The starting design is a 75-residue minibinder directed at an MD-2-related lipid-recognition domain-containing protein from sand flies (Phlebotominae). All structures and effects described here are computed predictions, and real binding may differ.

Target sequence: MIRFLILATVIPAILATQGLLRCNSGHEMPTRTTVVGCDSTPCNVQLGQSAQMEIIFTAPREITTLTPVATAFLLGIGIPYELPPEIQRGCDHIANARCPIAAGTTVTYNFELPVSANYPAVRNMPVEVALQDSQGTFSCVRVTITAVRG

Starting binder: DKIKEIIKRLLKILRKIKEKITIIIFTYALAAQETGGPSIEEVEEFARRLLRILRVLQRIERILREILRILRQQD

Here is the predicted structure of the unmutated complex.
């Protein structure tokens, strides 16, 4: 009887989204990145909705500001993706700490990537999300997105 | 006051223009995948020009935000 309690509590061993890549810049990847509802890339996002991402990283130094920078790539051309000001204030979206964050702290950062309904549908579009502080980019992850019409 | 409201309105307009420019770049780049669409070289040249404009608009936006911050401190 007791032996099968373990089967009833089986938790997926991998919570992170599979198929994430290092950014072209070579910056260190976050410890773990999970795109909600996406087990592996390409991740589907409906136009007019947002991709919700949980990004876990270790602060490489004291972090006083946190700014996400998104760049979409089409035909190898990097196109800056406009983020609303409230999303750009990354320190407002840290679940387990407040800025300033001490070096060595494991941070759970909730990042929302809004995808306006005014954009065309795309398949297999790489998006790089760079995490920046006052000194520049300290981490970056490349996520392939497919944006579809609802 | 009135100046702060004008700056806020300008910031909203800049954000809309930046989004429209970004959408134009995406649409042109996607057209390169279709028969009769632009070449990759044409897309790169077009995108380079529009990305330069986007960077100028971003700089203007930063300046307006700094002006707004200063005006709020003087109240």
């Amino acid at each position: 009887m007791i032996r099968f309690l373990i089967l009833a509590t089986v938790i997926p061993a991998i919570l992170a989204t599979q198929g994430l890549l290092r950014c072209n810049s070579g910056h260190e990847m976050p410890t773990r990145t999970t795109v909600v509802g996406c087990d592996s890339t390409p991740c589907n996002v409906q136009l007019g909705q947002s991709a919700q991402m949980e990004i876990i990283f270790t602060a490489p130094r004291e972090i006083t500001t946190l700014t996400p920078v998104a760049t979409a790539f089409l035909l190898g051309i990097g196109i800056p993706y406009e983020l609303p000001p409230e999303i750009q204030r990354g320190c407002d979206h840290i679940a387990n700490a407040r800025c300033p964050i001490a070096a060595g702290t494991t941070v759970t950062y909730n990042f929302e990537l809004p995808v306006s309904a005014n954009y065309p549908a795309v398949r297999n579009m790489p998006v790089e999300v760079a995490l920046q502080d006052s000194q520049g980019t300290f981490s970056c992850v490349r996520v392939t997105i497919t944006a579809v019409r609802g | 006051d009135k100046i702060k409201e004008i700056i806020k309105r300008l910031l909203k307009i800049l954000r809309k223009i930046k989004e429209k420019i970004t959408i134009i770049i995406f649409t042109y780049a996607l057209a390169a995948q279709e028969t009769g669409g632009p070449s990759i070289e044409e897309v790169e040249e077009f995108a380079r020009r529009l990305l330069r404009i986007l960077r100028v608009l971003q700089r203007i936006e930063r300046i307006l935000r700094e002006i707004l911050r200063i005006l709020r401190q003087q109240d």

Binder helix 1 lays F26 against target A72, L74, I79, Y119, P120 and M125, with T22, I23, I25, A29 and L30 extending this largely hydrophobic patch. Binder K18 forms a salt bridge with target E82, and E19 hydrogen-bonds to target S116. Helix 2 rests against target strand residues I77 and P80.

## Trial 1: E44Q, Q58M

E44Q and Q58M leave predicted binding essentially unchanged. On helix 2, position 44 meets target I77 with or without its charge, and position 58 still only grazes target P80. The starting design remains the parent, the design on which the next mutations are made.

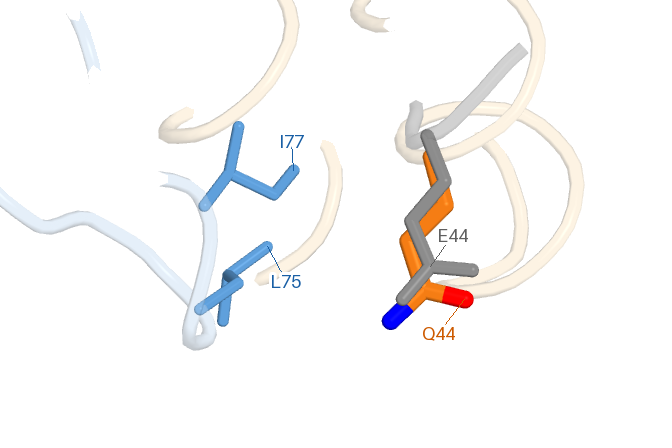
E44Q beside target L75 and I77, with the old side chain gray, the new one orange and target residues blue. Each close-up shows one of several predicted models, with close polar atoms joined by dashes; some don't hold up in repeat predictions, and the text doesn't count them.

## Trial 2: E19A, A29E

With E19A and A29E, the variant scores far below the parent. No reliable complex emerges. Alanine cannot keep the side-chain hydrogen bond to target S116, and glutamate would bring charge against hydrophobic target L74; either could be responsible.

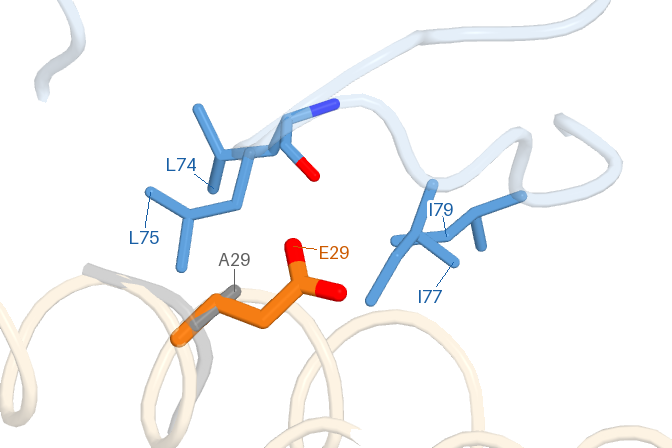
A29E near target L74, L75, I77 and I79.

## Trial 3: T22W, V43M, L51I

The predicted effect of T22W, V43M and L51I is strongly negative. The binder's placement becomes uncertain. In the parent, T22 meets target Y119, V43 skims target L75 and I77, and L51 rests on target P80. Crowding by tryptophan is plausible, but the other mutations may contribute.

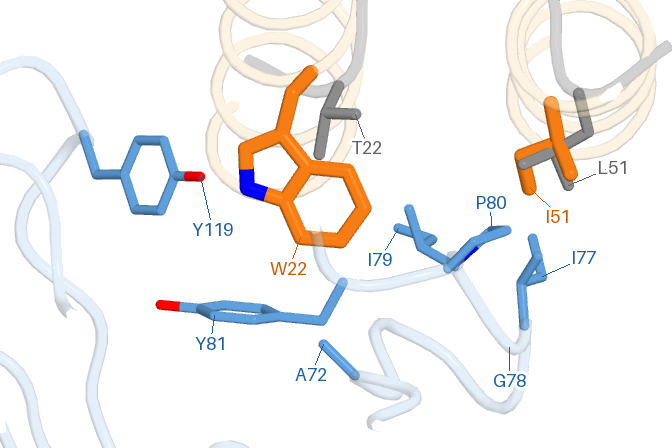
T22W and L51I with target I79, P80, Y81 and Y119.

## Trial 4: K18L, F26M

K18L with F26M scores about level with the parent, which is retained. Leucine touches target E82 without a salt bridge, methionine keeps only target L74 and P120, and binder T22 leaves target Y119. Binder R15 may compensate by pairing with target E82 and hydrogen-bonding to the target L83 backbone.

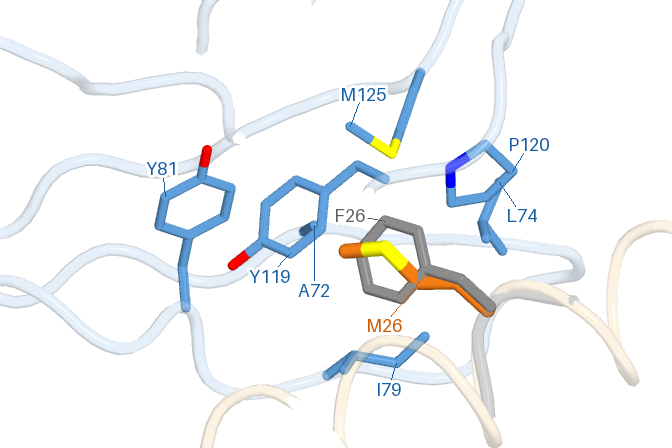
F26M among target A72, L74, I79, Y119, P120 and M125.

## Trial 5: E19W, E44D, E61F

The modelled interaction gets much weaker with E19W, E44D and E61F. Removing the like charge of binder E61 near target E82 might seem helpful, yet no dependable binding mode results. The cost may come from replacing target S116's hydrogen-bond partner with bulky tryptophan, or from shortening the side chain against target I77.

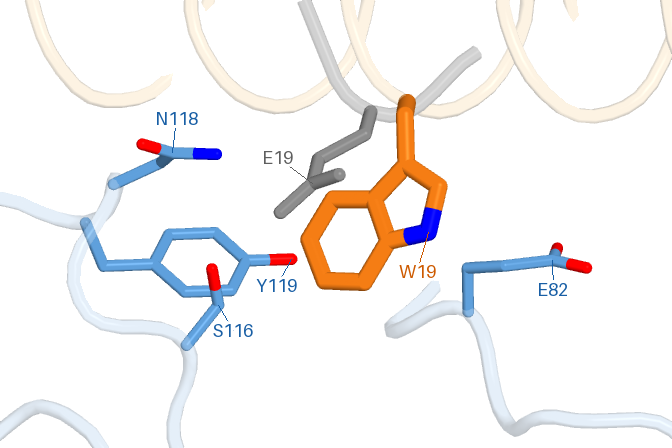
E19W near target E82, S116, N118 and Y119.

## Trial 6: F26Y, V43L, Q58K

F26Y, V43L and Q58K are predicted to weaken binding sharply. The complex cannot be modelled with confidence. Binder V43 and Q58 make only marginal contact in the parent, so suspicion falls on the hydroxyl that tyrosine adds to the hydrophobic site around target L74 and I79.

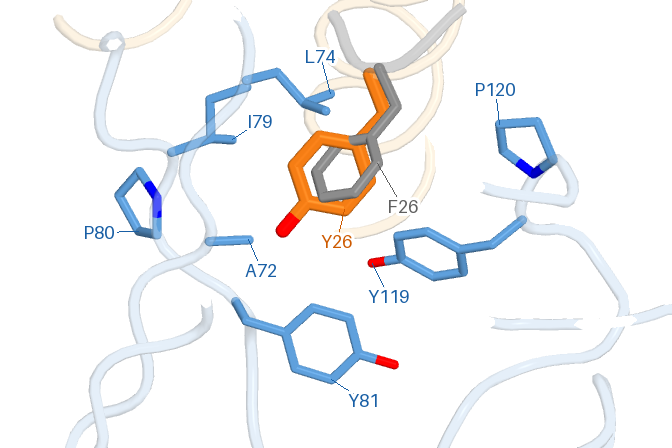
F26Y among target A72, L74, I79, Y119 and P120.

## Trial 7: F26N, A47F, Q58Y

Together, F26N, A47F and Q58Y score far below the parent. With no trustworthy placement, the cause must be inferred. Small, polar asparagine is a poor substitute for the central ring, while the new aromatics on helix 2 could crowd target I77 and P80.

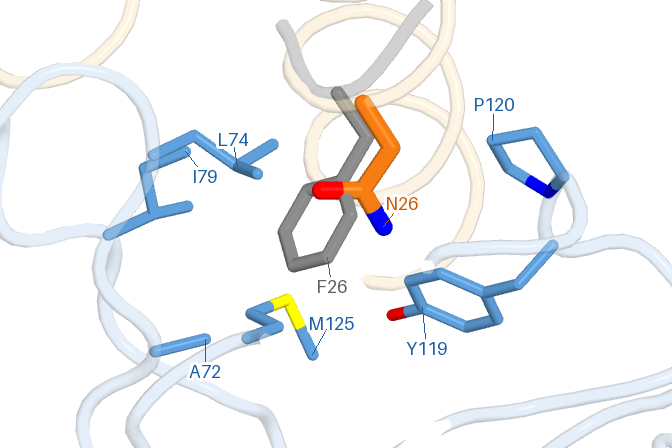
F26N, laid onto the parent's pose, with target L74, I79, Y119 and P120.

## Trial 8: R9N, F26L

R9N and F26L have a roughly neutral predicted effect and are not kept. Binder position 9 has no lasting contact either way. Leucine loses target A72 and M125 but retains L74, I79, Y119 and P120. Binder T22 may offset this by reaching target I79 and hydrogen-bonding to the target P80 backbone.

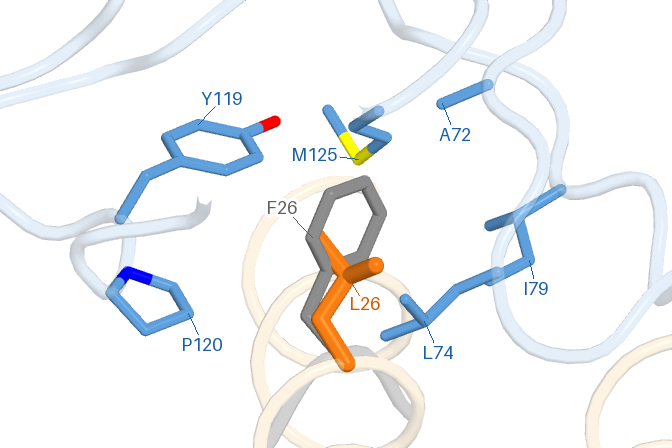
F26L among target A72, L74, I79, Y119, P120 and M125.

## Trial 9: R15A, T22V, L51R

The predicted effect of R15A, T22V and L51R is negative. Alanine gives up light contacts with target E82, P84 and P85, while valine stays on target Y119. Arginine keeps target P80 and hydrogen-bonds to the G78 backbone. Binder K18 and Q58 gain contacts with target E82, but A47 leaves target I77. These mixed changes do not clearly explain the decline.

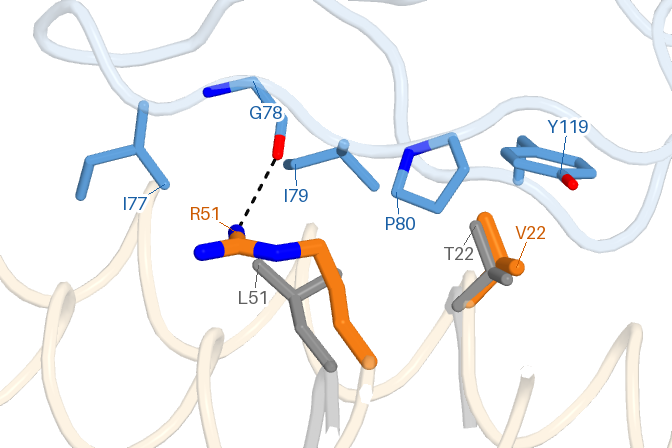
L51R and T22V with target I77, G78, P80 and Y119.

## Trial 10: R15I, I23T, E44L

R15I, I23T and E44L make the modelled interaction much weaker. Binder I15 only brushes target E82, and L44 stays on target I77. T23 keeps target Y119 but loses N118, and binder L30 parts from target V122. A looser hold on this loop may matter, though the losses look modest for so large a drop.

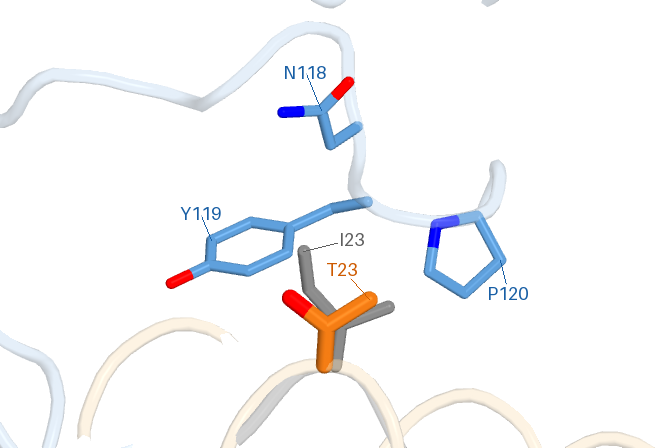
I23T beside target N118, Y119 and P120.

## Trial 11: E19K, A47Y

A large negative effect is predicted for E19K with A47Y. The binder has no well-defined position. Lysine reverses the charge of the residue bonded to target S116, and tyrosine may not fit where alanine meets target I77.

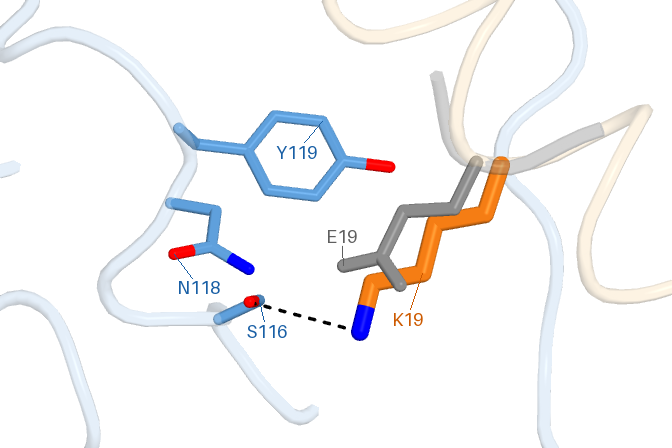
E19K beside target S116, N118 and Y119.

## Trial 12: T22M, Q33R, L54R

T22M, Q33R and L54R are predicted to strengthen binding, and this variant becomes the parent. Where Q33 has no stable contact, R33 lies along target L74 and L75 and hydrogen-bonds to the loop backbone at target R123 and N124. On helix 2, R54 replaces a faint touch on target P80 with a salt bridge to target E82.

M22 only skims target I79, P80 and Y119, and binder A47 leaves target I77. The arginines, with their long reach and hydrogen-bond donors, are therefore the likelier contributors, although no mutation is tested alone.

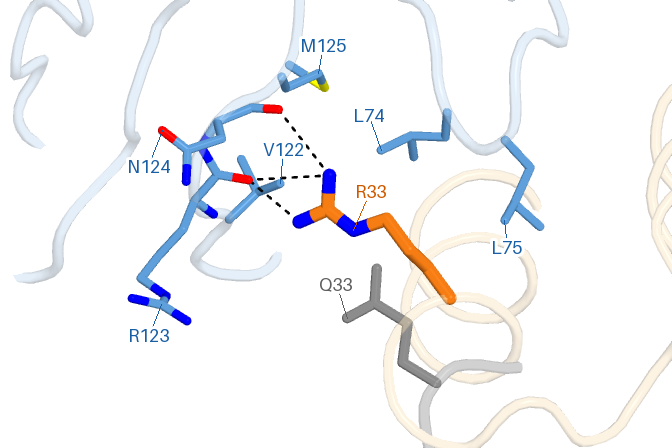
Q33R with target L74, L75, R123 and N124.

## Trial 13: I25L, F26L, A32L

The variant carrying I25L, F26L and A32L scores below the new parent. L25 keeps target I79, L32 settles against target L75, and binder K18 and M22 gain packing. However, L26 retains only target Y119 and P120, and binder R54 loses its salt bridge. Since F26L is tolerated in trial 8, its effect may depend on the surrounding residues.

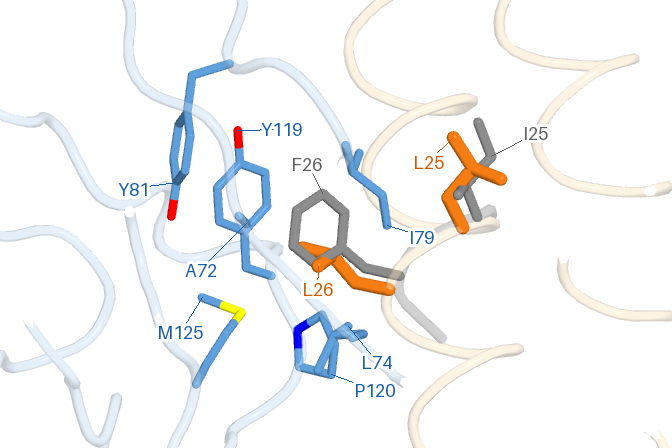
F26L and I25L with target L74, I79, Y119 and P120.

## Trial 14: M22R, F26G

M22R and F26G are predicted to weaken binding greatly. No convincing complex forms. Glycine removes the central hydrophobic side chain and may destabilize helix 1, while arginine would introduce charge near target I79, P80 and Y119.

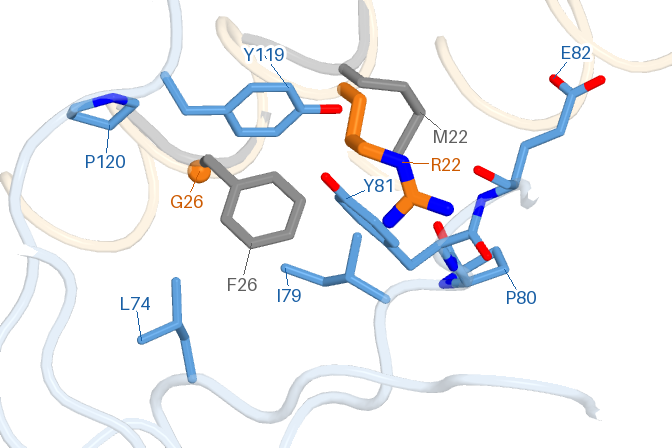
F26G and M22R, laid onto the parent's pose, with target L74, I79, Y81 and Y119.

## Trial 15: L14V, I25R

With L14V and I25R the modelled interaction gets stronger, and both pass into the parent. Binder position 14 makes no sustained contact before or after. R25 preserves packing against target I79 and adds a hydrogen bond to the target G78 backbone, suggesting that a nonpolar stem with a polar tip suits this strand.

Neighboring contacts also shift, so the gain may be shared. Binder R15 and K18 pack against target P85 and E82 respectively, and E19 moves its hydrogen bond from target S116 to Y119. Binder I23 loses target N118, and F26 loses target Y119.

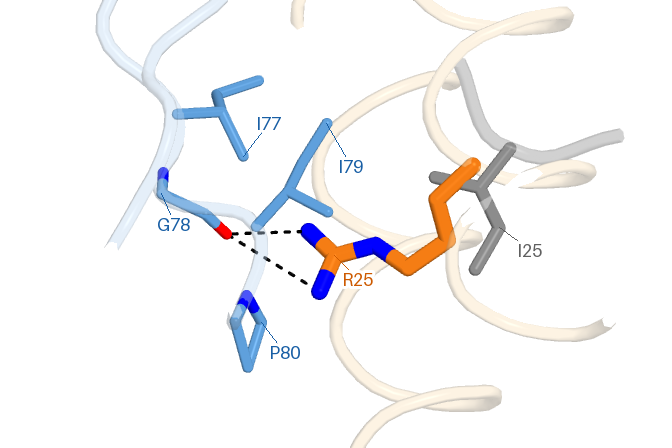
I25R beside target I77, G78, I79 and P80.

## Trial 16: A29N, L51F

A29N combined with L51F scores far below the parent. The bound arrangement is no longer clear. Polar asparagine may suit target L74 poorly, as suspected for glutamate in trial 2, and phenylalanine may be too bulky against target P80.

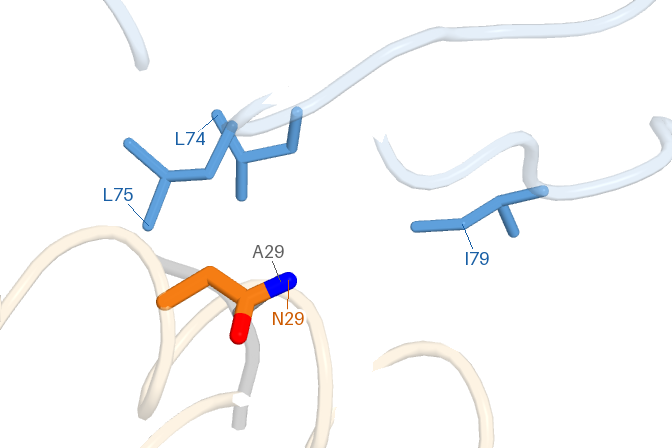
A29N near target L74, L75 and I79.

## The final design and what the target favors

The best design comes from trial 15 and carries L14V, T22M, I25R, Q33R and L54R. It scores far above the starting design, and its interface is predicted with confidence.

Final binder: DKIKEIIKRLLKIVRKIKEKIMIIRFTYALAARETGGPSIEEVEEFARRLLRIRRVLQRIERILREILRILRQQD

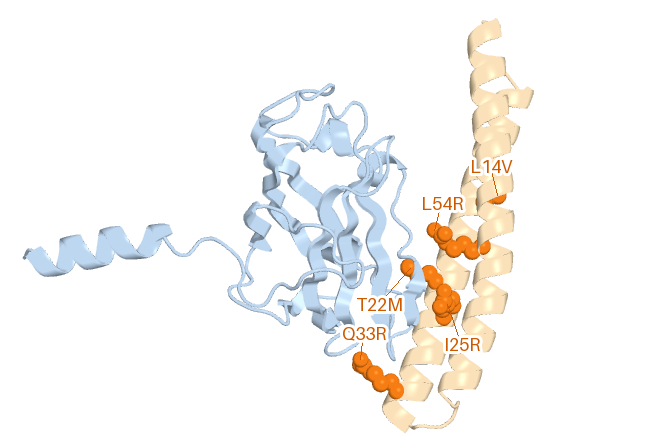
The final complex, with the target pale blue, the binder pale orange and side chains that differ from the start as orange spheres.

The predictions favor a hydrophobic center on binder helix 1. F26 meets target A72, I79, Y81 and P120, M22 and I23 cover target Y119, and A29 and L30 cover target L74. Helix 2 supports this with V43 and E44 on target I77 and L51 on target P80.

Around that center, they favor long, charged side chains: R25 and R33 reaching the target backbone at G78 and R123, K18 and R54 pairing with target E82, and E19 hydrogen-bonding to target Y119.

What to avoid is less certain, because every trial combines mutations. Leucine or methionine at binder position 26 can be tolerated, but tyrosine, asparagine and glycine appear only in variants with much weaker predicted binding. The same holds for replacing E19, or for placing tryptophan at 22, threonine at 23, larger polar residues at 29 or aromatics at 47.